Client: My starting design is an antibody Fv against the C-type lectin domain of Caenorhabditis elegans C-type lectin domain-containing protein 38.

Target: VGTKCGKLVSSNQPRTEADSICKGYGGSTLFSVRNEQETRDMLDFVKDSNIDFLWTGLVCNQTARTSCIWDVKSGTTADYNNFADGFPNVVYGYCIYFIVTGNSAGQWGSEQCSQLMNFVCE

Starting Fv: VH: EVQLVQSGAEVKKPGASVKVSCKASGYTFTDHDIHWVRQAPGQGLEWIGGIILVAGYAYYRRKFQGRVTMTADTSTSTVYMELSSLRSEDTAVYYCARVQRLEGGLTMLAAYWGQGTLVTVSS VL: DVQVTQSPSSLSASVGDRVTITCRSSQSLLTSDGHNGLSWYLHKPGKAPQLLIYDASKRYSGVPDRFSGSGSGTDFTLTISSLQPEDFATYYCLQGMSLPNTFGQGTKVEIK

The predicted pose of the binder on its target:
Amino acid sequence: VGTKCGKLVSSNQPRTEADSICKGYGGSTLFSVRNEQETRDMLDFVKDSNIDFLWTGLVCNQTARTSCIWDVKSGTTADYNNFADGFPNVVYGYCIYFIVTGNSAGQWGSEQCSQLMNFVCE
Amino acid sequence: EVQLVQSGAEVKKPGASVKVSCKASGYTFTDHDIHWVRQAPGQGLEWIGGIILVAGYAYYRRKFQGRVTMTADTSTSTVYMELSSLRSEDTAVYYCARVQRLEGGLTMLAAYWGQGTLVTVSS
Amino acid sequence: DVQVTQSPSSLSASVGDRVTITCRSSQSLLTSDGHNGLSWYLHKPGKAPQLLIYDASKRYSGVPDRFSGSGSGTDFTLTISSLQPEDFATYYCLQGMSLPNTFGQGTKVEIK
Repeated sequence: VGTKCGKLVSSNQPRTEADSICKGYGGSTLFSVRNEQETRDMLDFVKDSNIDFLWTGLVCNQTARTSCIWDVKSGTTADYNNFADGFPNVVYGYCIYFIVTGNSAGQWGSEQCSQLMNFVCE
Repeated sequence: EVQLVQSGAEVKKPGASVKVSCKASGYTFTDHDIHWVRQAPGQGLEWIGGIILVAGYAYYRRKFQGRVTMTADTSTSTVYMELSSLRSEDTAVYYCARVQRLEGGLTMLAAYWGQGTLVTVSS
Repeated sequence: DVQVTQSPSSLSASVGDRVTITCRSSQSLLTSDGHNGLSWYLHKPGKAPQLLIYDASKRYSGVPDRFSGSGSGTDFTLTISSLQPEDFATYYCLQGMSLPNTFGQGTKVEIK
């Protein structure tokens, strides 16, 4: 998204399987959003897709939950934090998803990694 | 003791809105989500949406997107569901339910339900 | 969306009968840790739904042992080993693995 080619995968998968599928495309990973522009670009990319949630490439420290790194090596996400209020939250889970619809569109939540969601490879 | 108590029955005309309340007690309100489910006459149970109380974030089944709003008031431990642009097919009993995650976080379940609120939409 | 389909839609039975209801999911509900995101509910007119079974096979607290659940992945079964008068109701499976969560269409169990 933005200057990156994205591929929307419409099958619902657990986060670990989604990650594996993206990496199987050679050089691809689950998408990242590192600033407000990339957030807007992702929302625009999926706006007509009937999708509510997307797994992200964000990887957080399970014990600290405040140390999160995007899967891709380009750029830093240390300064951009778009978690919805109350997330990340251990009660909900450690895997991070992107909200597509509603008042929290563009924000992130945390959920069980076994939850089934769509995803974008980039 | 966990309890969910809903507001009383409503009769509405097509095109109006209805706001149903669900007051929770017996637990820490923001520890669990509240989902809304309805049953129209002669139909099965239908999931409408839910609210993640710690975040105040609501999510809805697509067919209700744009007509339903779920909000919470943490000071009164109350969740509200508002459904607008009512149609006759919205006549149903509306339930709130507390959805909890089991130890280990792998399964969601709804053990505690409100008593139901009948909403009738008629000309 | 993940769909769950129940069979049968209705059945007639007598007190003491063994009743079996099935639920089939369009996608596997089995996690890598061996849990299944499927639950069973009982619903009577004028009453709130009542949780019977979670994680495919675990009885919720206070549910009589005549109720049992089995199955994994895409195929699940609720069994009532000896039907009691209070068991005449409509039964629903619910998948909790994907939003939106979805109910089966229900199975009405009626007195013969």

How does it sit?

Consultant: None of these binders has been made or assayed; both structures and outcomes are predictions. Numbering is sequential along each chain.

The heavy chain covers an aromatic patch. Its I52, V54 and R101 surround target Y92, to which its D33 hydrogen-bonds. Heavy-chain I52 and A55 meet target F87, and heavy-chain Y57 and Y59 meet target F53. Salt bridges join heavy-chain R101 to target E111 and heavy-chain R62 to target D52. The light chain lies mainly along the target's S114–L116 loop, also reaching target N12 and F53.

Client: The first step is heavy-chain A55→S + heavy-chain Y57→I + light-chain L99→M. How does it fare?

Consultant: It ranks better and becomes the reference, the design that further replacements build on and are compared with. In CDR-H2, Y57 lies against target F53, I99 and S104, whereas isoleucine keeps target I99 and picks up A84 and F87. Heavy-chain S55 still meets target F87, and light-chain M99 still meets target F53. A compact aliphatic side chain may suit that hydrophobic patch, but no single replacement can take the credit.

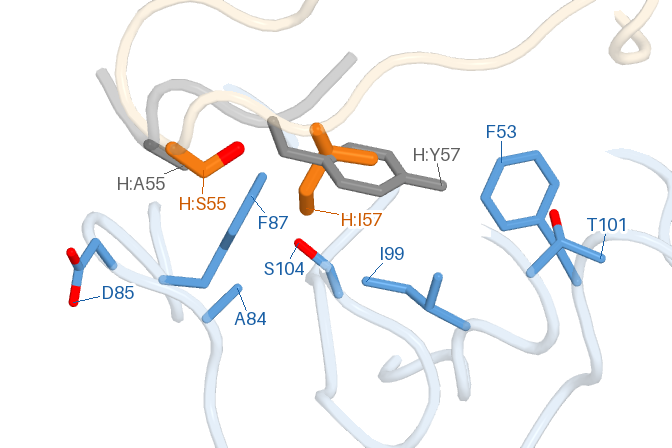
Heavy-chain Y57→I and A55→S near target F53, A84, F87 and I99, with old side chains gray, new ones orange and target residues blue. Here and below, any dashes link polar atoms that lie close in one sampled model; the description keeps to bonds found in a majority of the models.

Client: What about light-chain L30→S?

Consultant: The ranking is essentially unchanged, so the reference stays. Neither side chain at this CDR-L1 position makes lasting contact with the target, which probably explains the indifference.

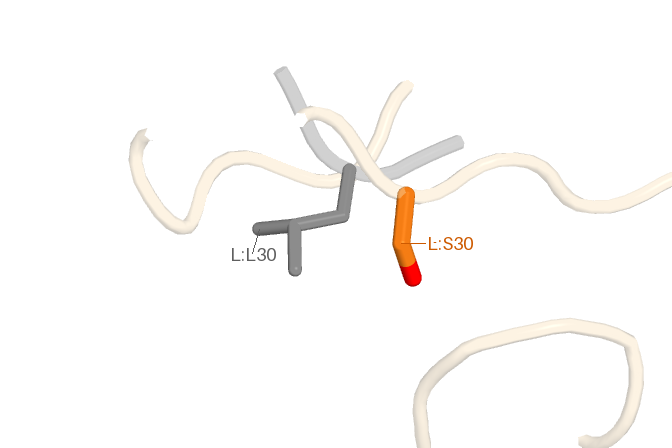
Light-chain L30→S, with no target residue near enough to draw.

Client: And heavy-chain Y59→M + heavy-chain R101→Y + light-chain M97→S?

Consultant: That ranks far worse. In the reference, heavy-chain Y59 rests on target F53, heavy-chain R101 pairs with target E111, and light-chain M97 touches target S114 while bonding backbone to backbone with target L116. The variant cannot be placed reliably, so its contacts are unknown. Lost charge and reduced packing are both plausible causes.

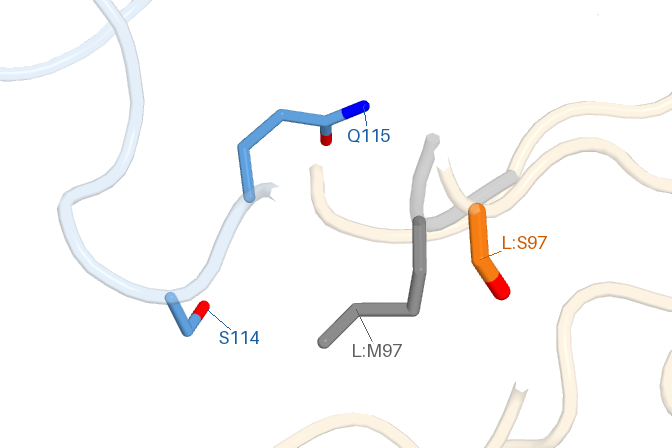
Light-chain M97→S beside target S114 and Q115.

Client: What does heavy-chain R101→Q do alone?

Consultant: It is predicted to impair binding severely. This CDR-H3 arginine lies against target Y92 and forms the salt bridge to target E111. Glutamine is shorter and neutral, and with it no dependable binding arrangement emerges. I infer that polarity alone cannot substitute for arginine's reach and charge.

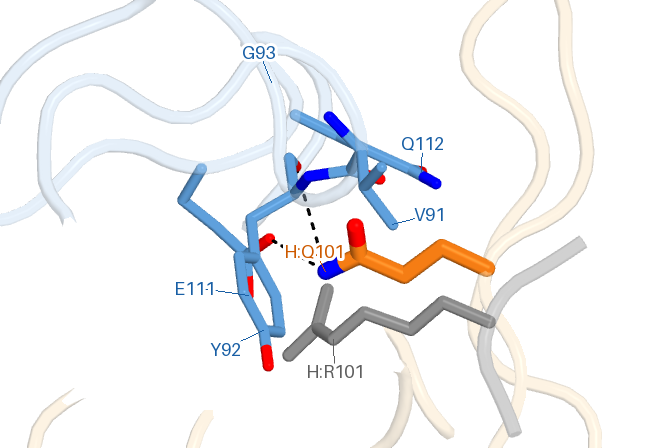
Heavy-chain R101→Q near target V91, Y92, E111 and Q112.

Client: How about D33→V + I52→L + I57→M, all heavy-chain?

Consultant: The design ranks far below the reference. Valine cannot make the hydrogen bond from D33, in CDR-H1, to target Y92. The two CDR-H2 isoleucines share target F87, and differently shaped side chains might fit it poorly despite being hydrophobic. The variant's placement is uncertain, and these explanations cannot be separated.

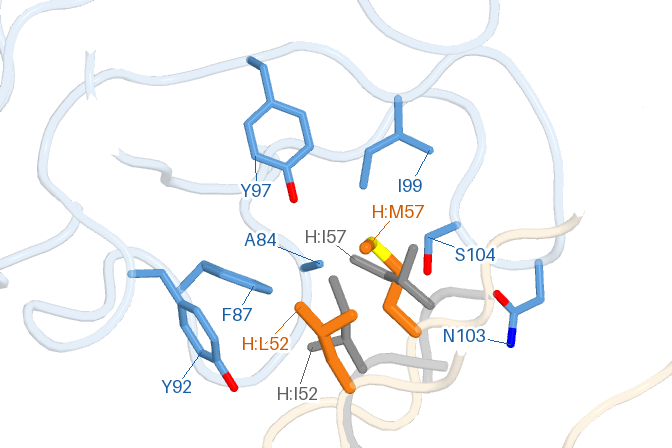
Heavy-chain I57→M and I52→L among target A84, F87, Y92 and I99.

Client: What happens with heavy-chain D33→F + light-chain Q27→W?

Consultant: Predicted binding suffers greatly. Two polar residues give way to bulky aromatics: heavy-chain D33 bonds to target Y92, while light-chain Q27 bonds to the backbone of target N12 and touches target L116. Lost hydrogen bonds or crowding could be responsible, but there is no trustworthy model of the new contacts.

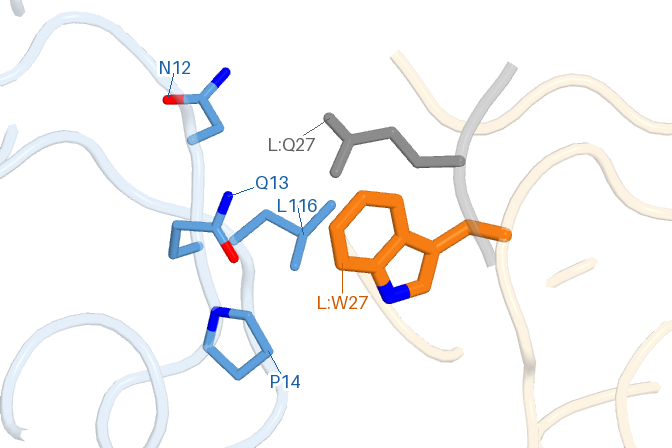
Light-chain Q27→W near target N12, Q13, P14 and L116.

Client: And the heavy-chain set D33→T + S55→G + Y59→R?

Consultant: This step ranks worse. Heavy-chain T33 only grazes target Y92, losing aspartate's hydrogen bond, while heavy-chain R59 still meets target F53. Heavy-chain G55 trades packing against target F87 for a backbone bond with target D85, and the heavy-chain T30 backbone bonds to target Y92. Light-chain M97 and M99 lose their packing against target S114 and F53, respectively. The new bonds apparently fail to repay the losses.

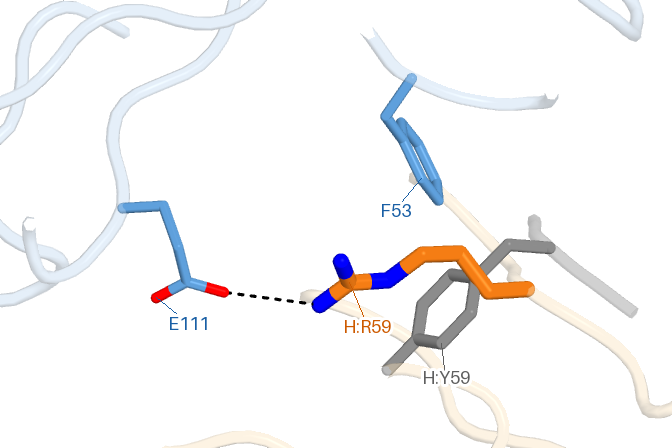
Heavy-chain Y59→R with target F53 and E111.

Client: What comes of heavy-chain R101→Q + light-chain S28→N + light-chain G96→R?

Consultant: It ranks much worse. In the reference, light-chain S28 and G96 only skim target L116 and Q115, respectively, and the variant has no credible docking to compare. Heavy-chain R101→Q causes a large drop by itself, so this says little about the light-chain replacements.

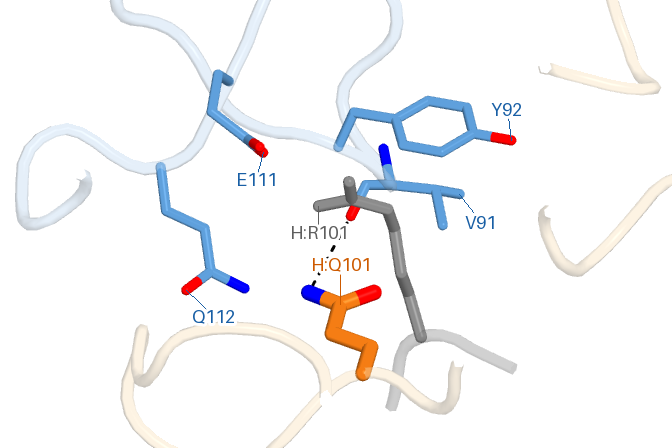
Heavy-chain R101→Q beside target V91, Y92, E111 and Q112.

Client: Suppose the heavy chain takes I57→G + R101→L + G104→A?

Consultant: That is predicted to impair binding sharply. Glycine at 57 removes the side chain covering target A84, F87 and I99, and leucine at 101 cannot form a salt bridge with target E111. Heavy-chain G104 only brushes target Q112 beforehand. The new contacts are unresolved, though the result fits a need for the arginine.

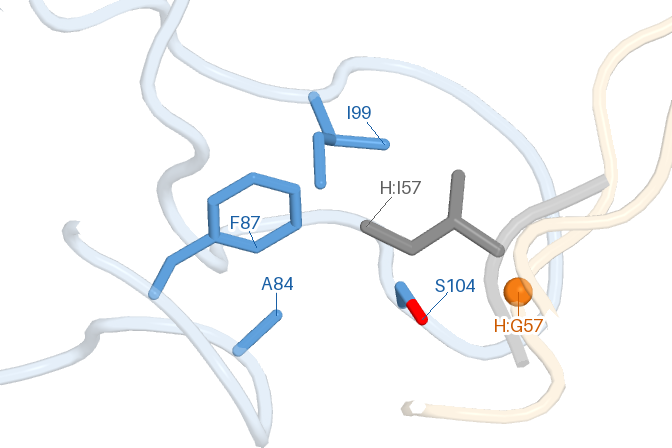
Heavy-chain I57→G, with the variant laid onto the reference's pose, near target A84, F87, I99 and S104.

Client: What about L30→S + G96→S in the light chain?

Consultant: It ranks about level, and the reference is kept. Light-chain position 30 still has no stable contact, and serine at 96, like glycine, hardly reaches target Q115. A small side chain seems tolerated there without adding anything.

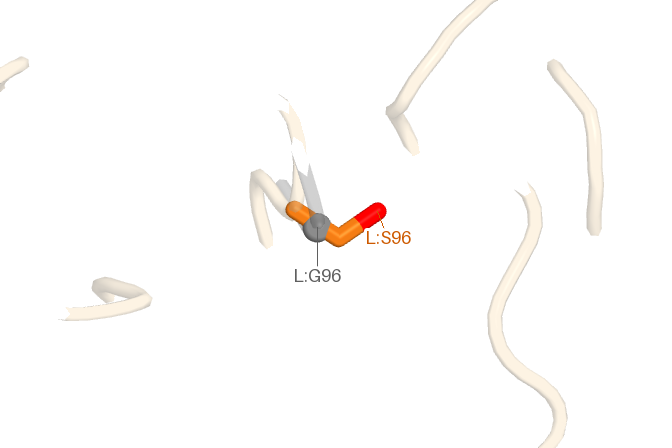
Light-chain G96→S, with no target residue close enough to show.

Client: And light-chain P100→H?

Consultant: This replacement is predicted to improve binding and joins the reference. Proline at this CDR-L3 position has no consistent partner, whereas histidine hydrogen-bonds to target D52. The light-chain S32 backbone also gains a bond to target S114, and light-chain M99 gains packing against target Q115 and M117. Offering the carboxylate a donor probably helps, and removing proline may let the loop settle differently.

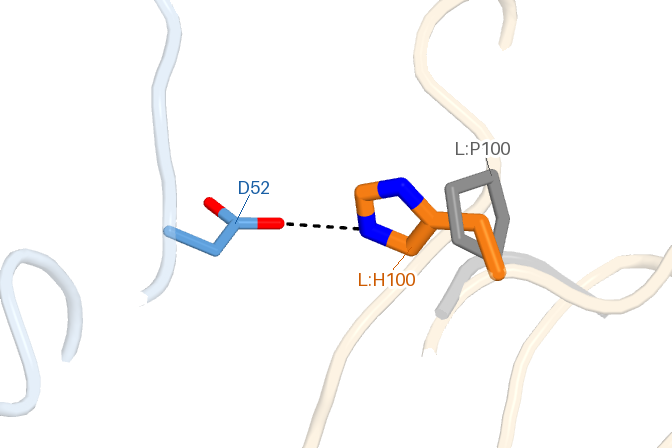
Light-chain P100→H beside target D52.

Client: How does heavy-chain L106→E + light-chain S98→T compare?

Consultant: It ranks better, and both replacements are carried forward. Heavy-chain L106 lies against target Q112, S114 and Q115, while glutamate only skims the first two. Light-chain M99 also loses target Q115. In exchange, light-chain T98 rests on target L116, which serine only grazes, and the heavy-chain G104 backbone bonds to target Q112. Threonine's extra methyl or an adjustment of CDR-H3 could explain the gain, but neither replacement is isolated.

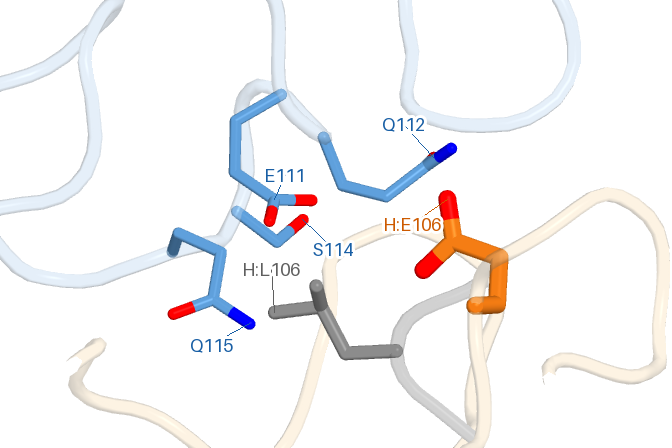
Heavy-chain L106→E near target E111, Q112, S114 and Q115.

Client: What of heavy-chain V54→I + light-chain M97→L?

Consultant: Predicted binding hardly moves, so neither is adopted. Heavy-chain I54 meets target Y92 as valine does. Light-chain L97 loses target S114 but keeps the packing and backbone bond with target L116. These similar hydrophobic residues appear to preserve what matters.

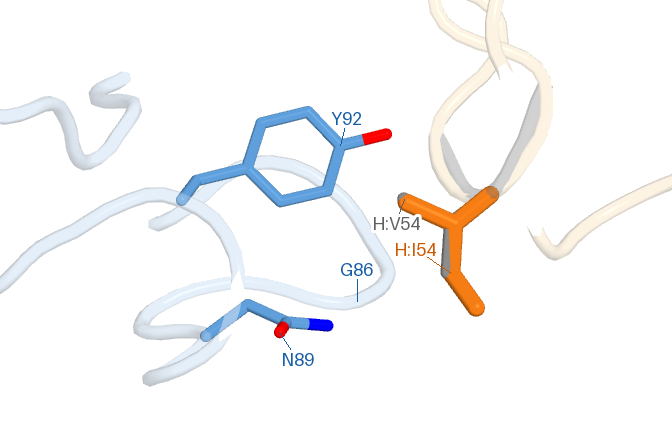
Heavy-chain V54→I near target G86, N89 and Y92.

Client: And heavy-chain R101→S?

Consultant: It ranks far worse, leaving the reference in place. Serine holds neither target Y92 nor E111. The losses spread along the heavy chain: D33 loses packing against target Y92, I57 loses target F87 while gaining target S104, and G104 loses its bond to target Q112. This suggests that the arginine also helps seat the neighbouring loops.

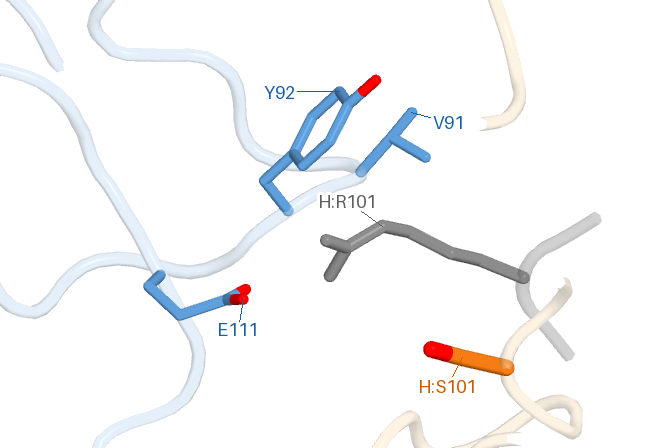
Heavy-chain R101→S with target V91, Y92 and E111.

Client: Which design is best overall?

Consultant: The current reference, which ranks far better than the start and has a confidently predicted interface. It carries heavy-chain A55→S + Y57→I + L106→E and light-chain S98→T + L99→M + P100→H.

Final Fv: VH: EVQLVQSGAEVKKPGASVKVSCKASGYTFTDHDIHWVRQAPGQGLEWIGGIILVSGIAYYRRKFQGRVTMTADTSTSTVYMELSSLRSEDTAVYYCARVQRLEGGETMLAAYWGQGTLVTVSS VL: DVQVTQSPSSLSASVGDRVTITCRSSQSLLTSDGHNGLSWYLHKPGKAPQLLIYDASKRYSGVPDRFSGSGSGTDFTLTISSLQPEDFATYYCLQGMTMHNTFGQGTKVEIK

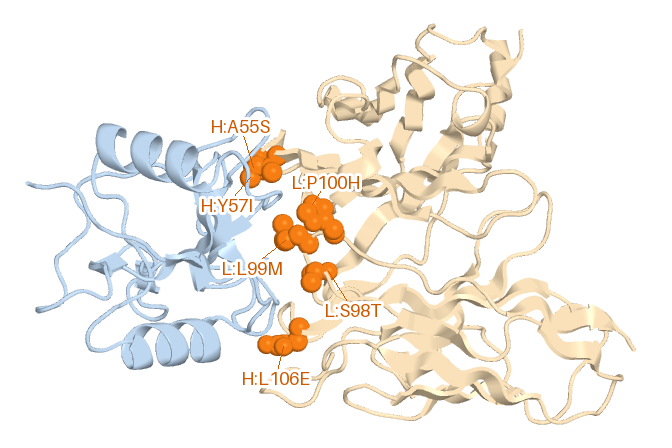
The final complex, with the target pale blue, the binder pale orange and side chains that differ from the start as orange spheres.

Client: So what does this target want from a binder?

Consultant: The predictions most clearly favor arginine at heavy-chain 101, spanning target Y92 and E111. Around it, they favor hydrophobic cover of target F87, Y92 and I99 by heavy-chain I52, V54 and I57, with heavy-chain D33 bonding to target Y92 and heavy-chain Y59 against target F53. Evidence for those surrounding positions comes only from combined replacements.

On the light chain, they favor histidine at 100 as a hydrogen-bond partner for target D52. Light-chain 97 can be methionine or leucine, keeping its backbone bond to target L116, while light-chain T98 and M99 supply packing against target L116, F53 and M117.

They disfavor neutral replacements of heavy-chain R101 and, less certainly, giving up the hydrogen bonds of heavy-chain D33 or light-chain Q27. Little is expected from serine at light-chain 30 or 96, where it finds no new partner.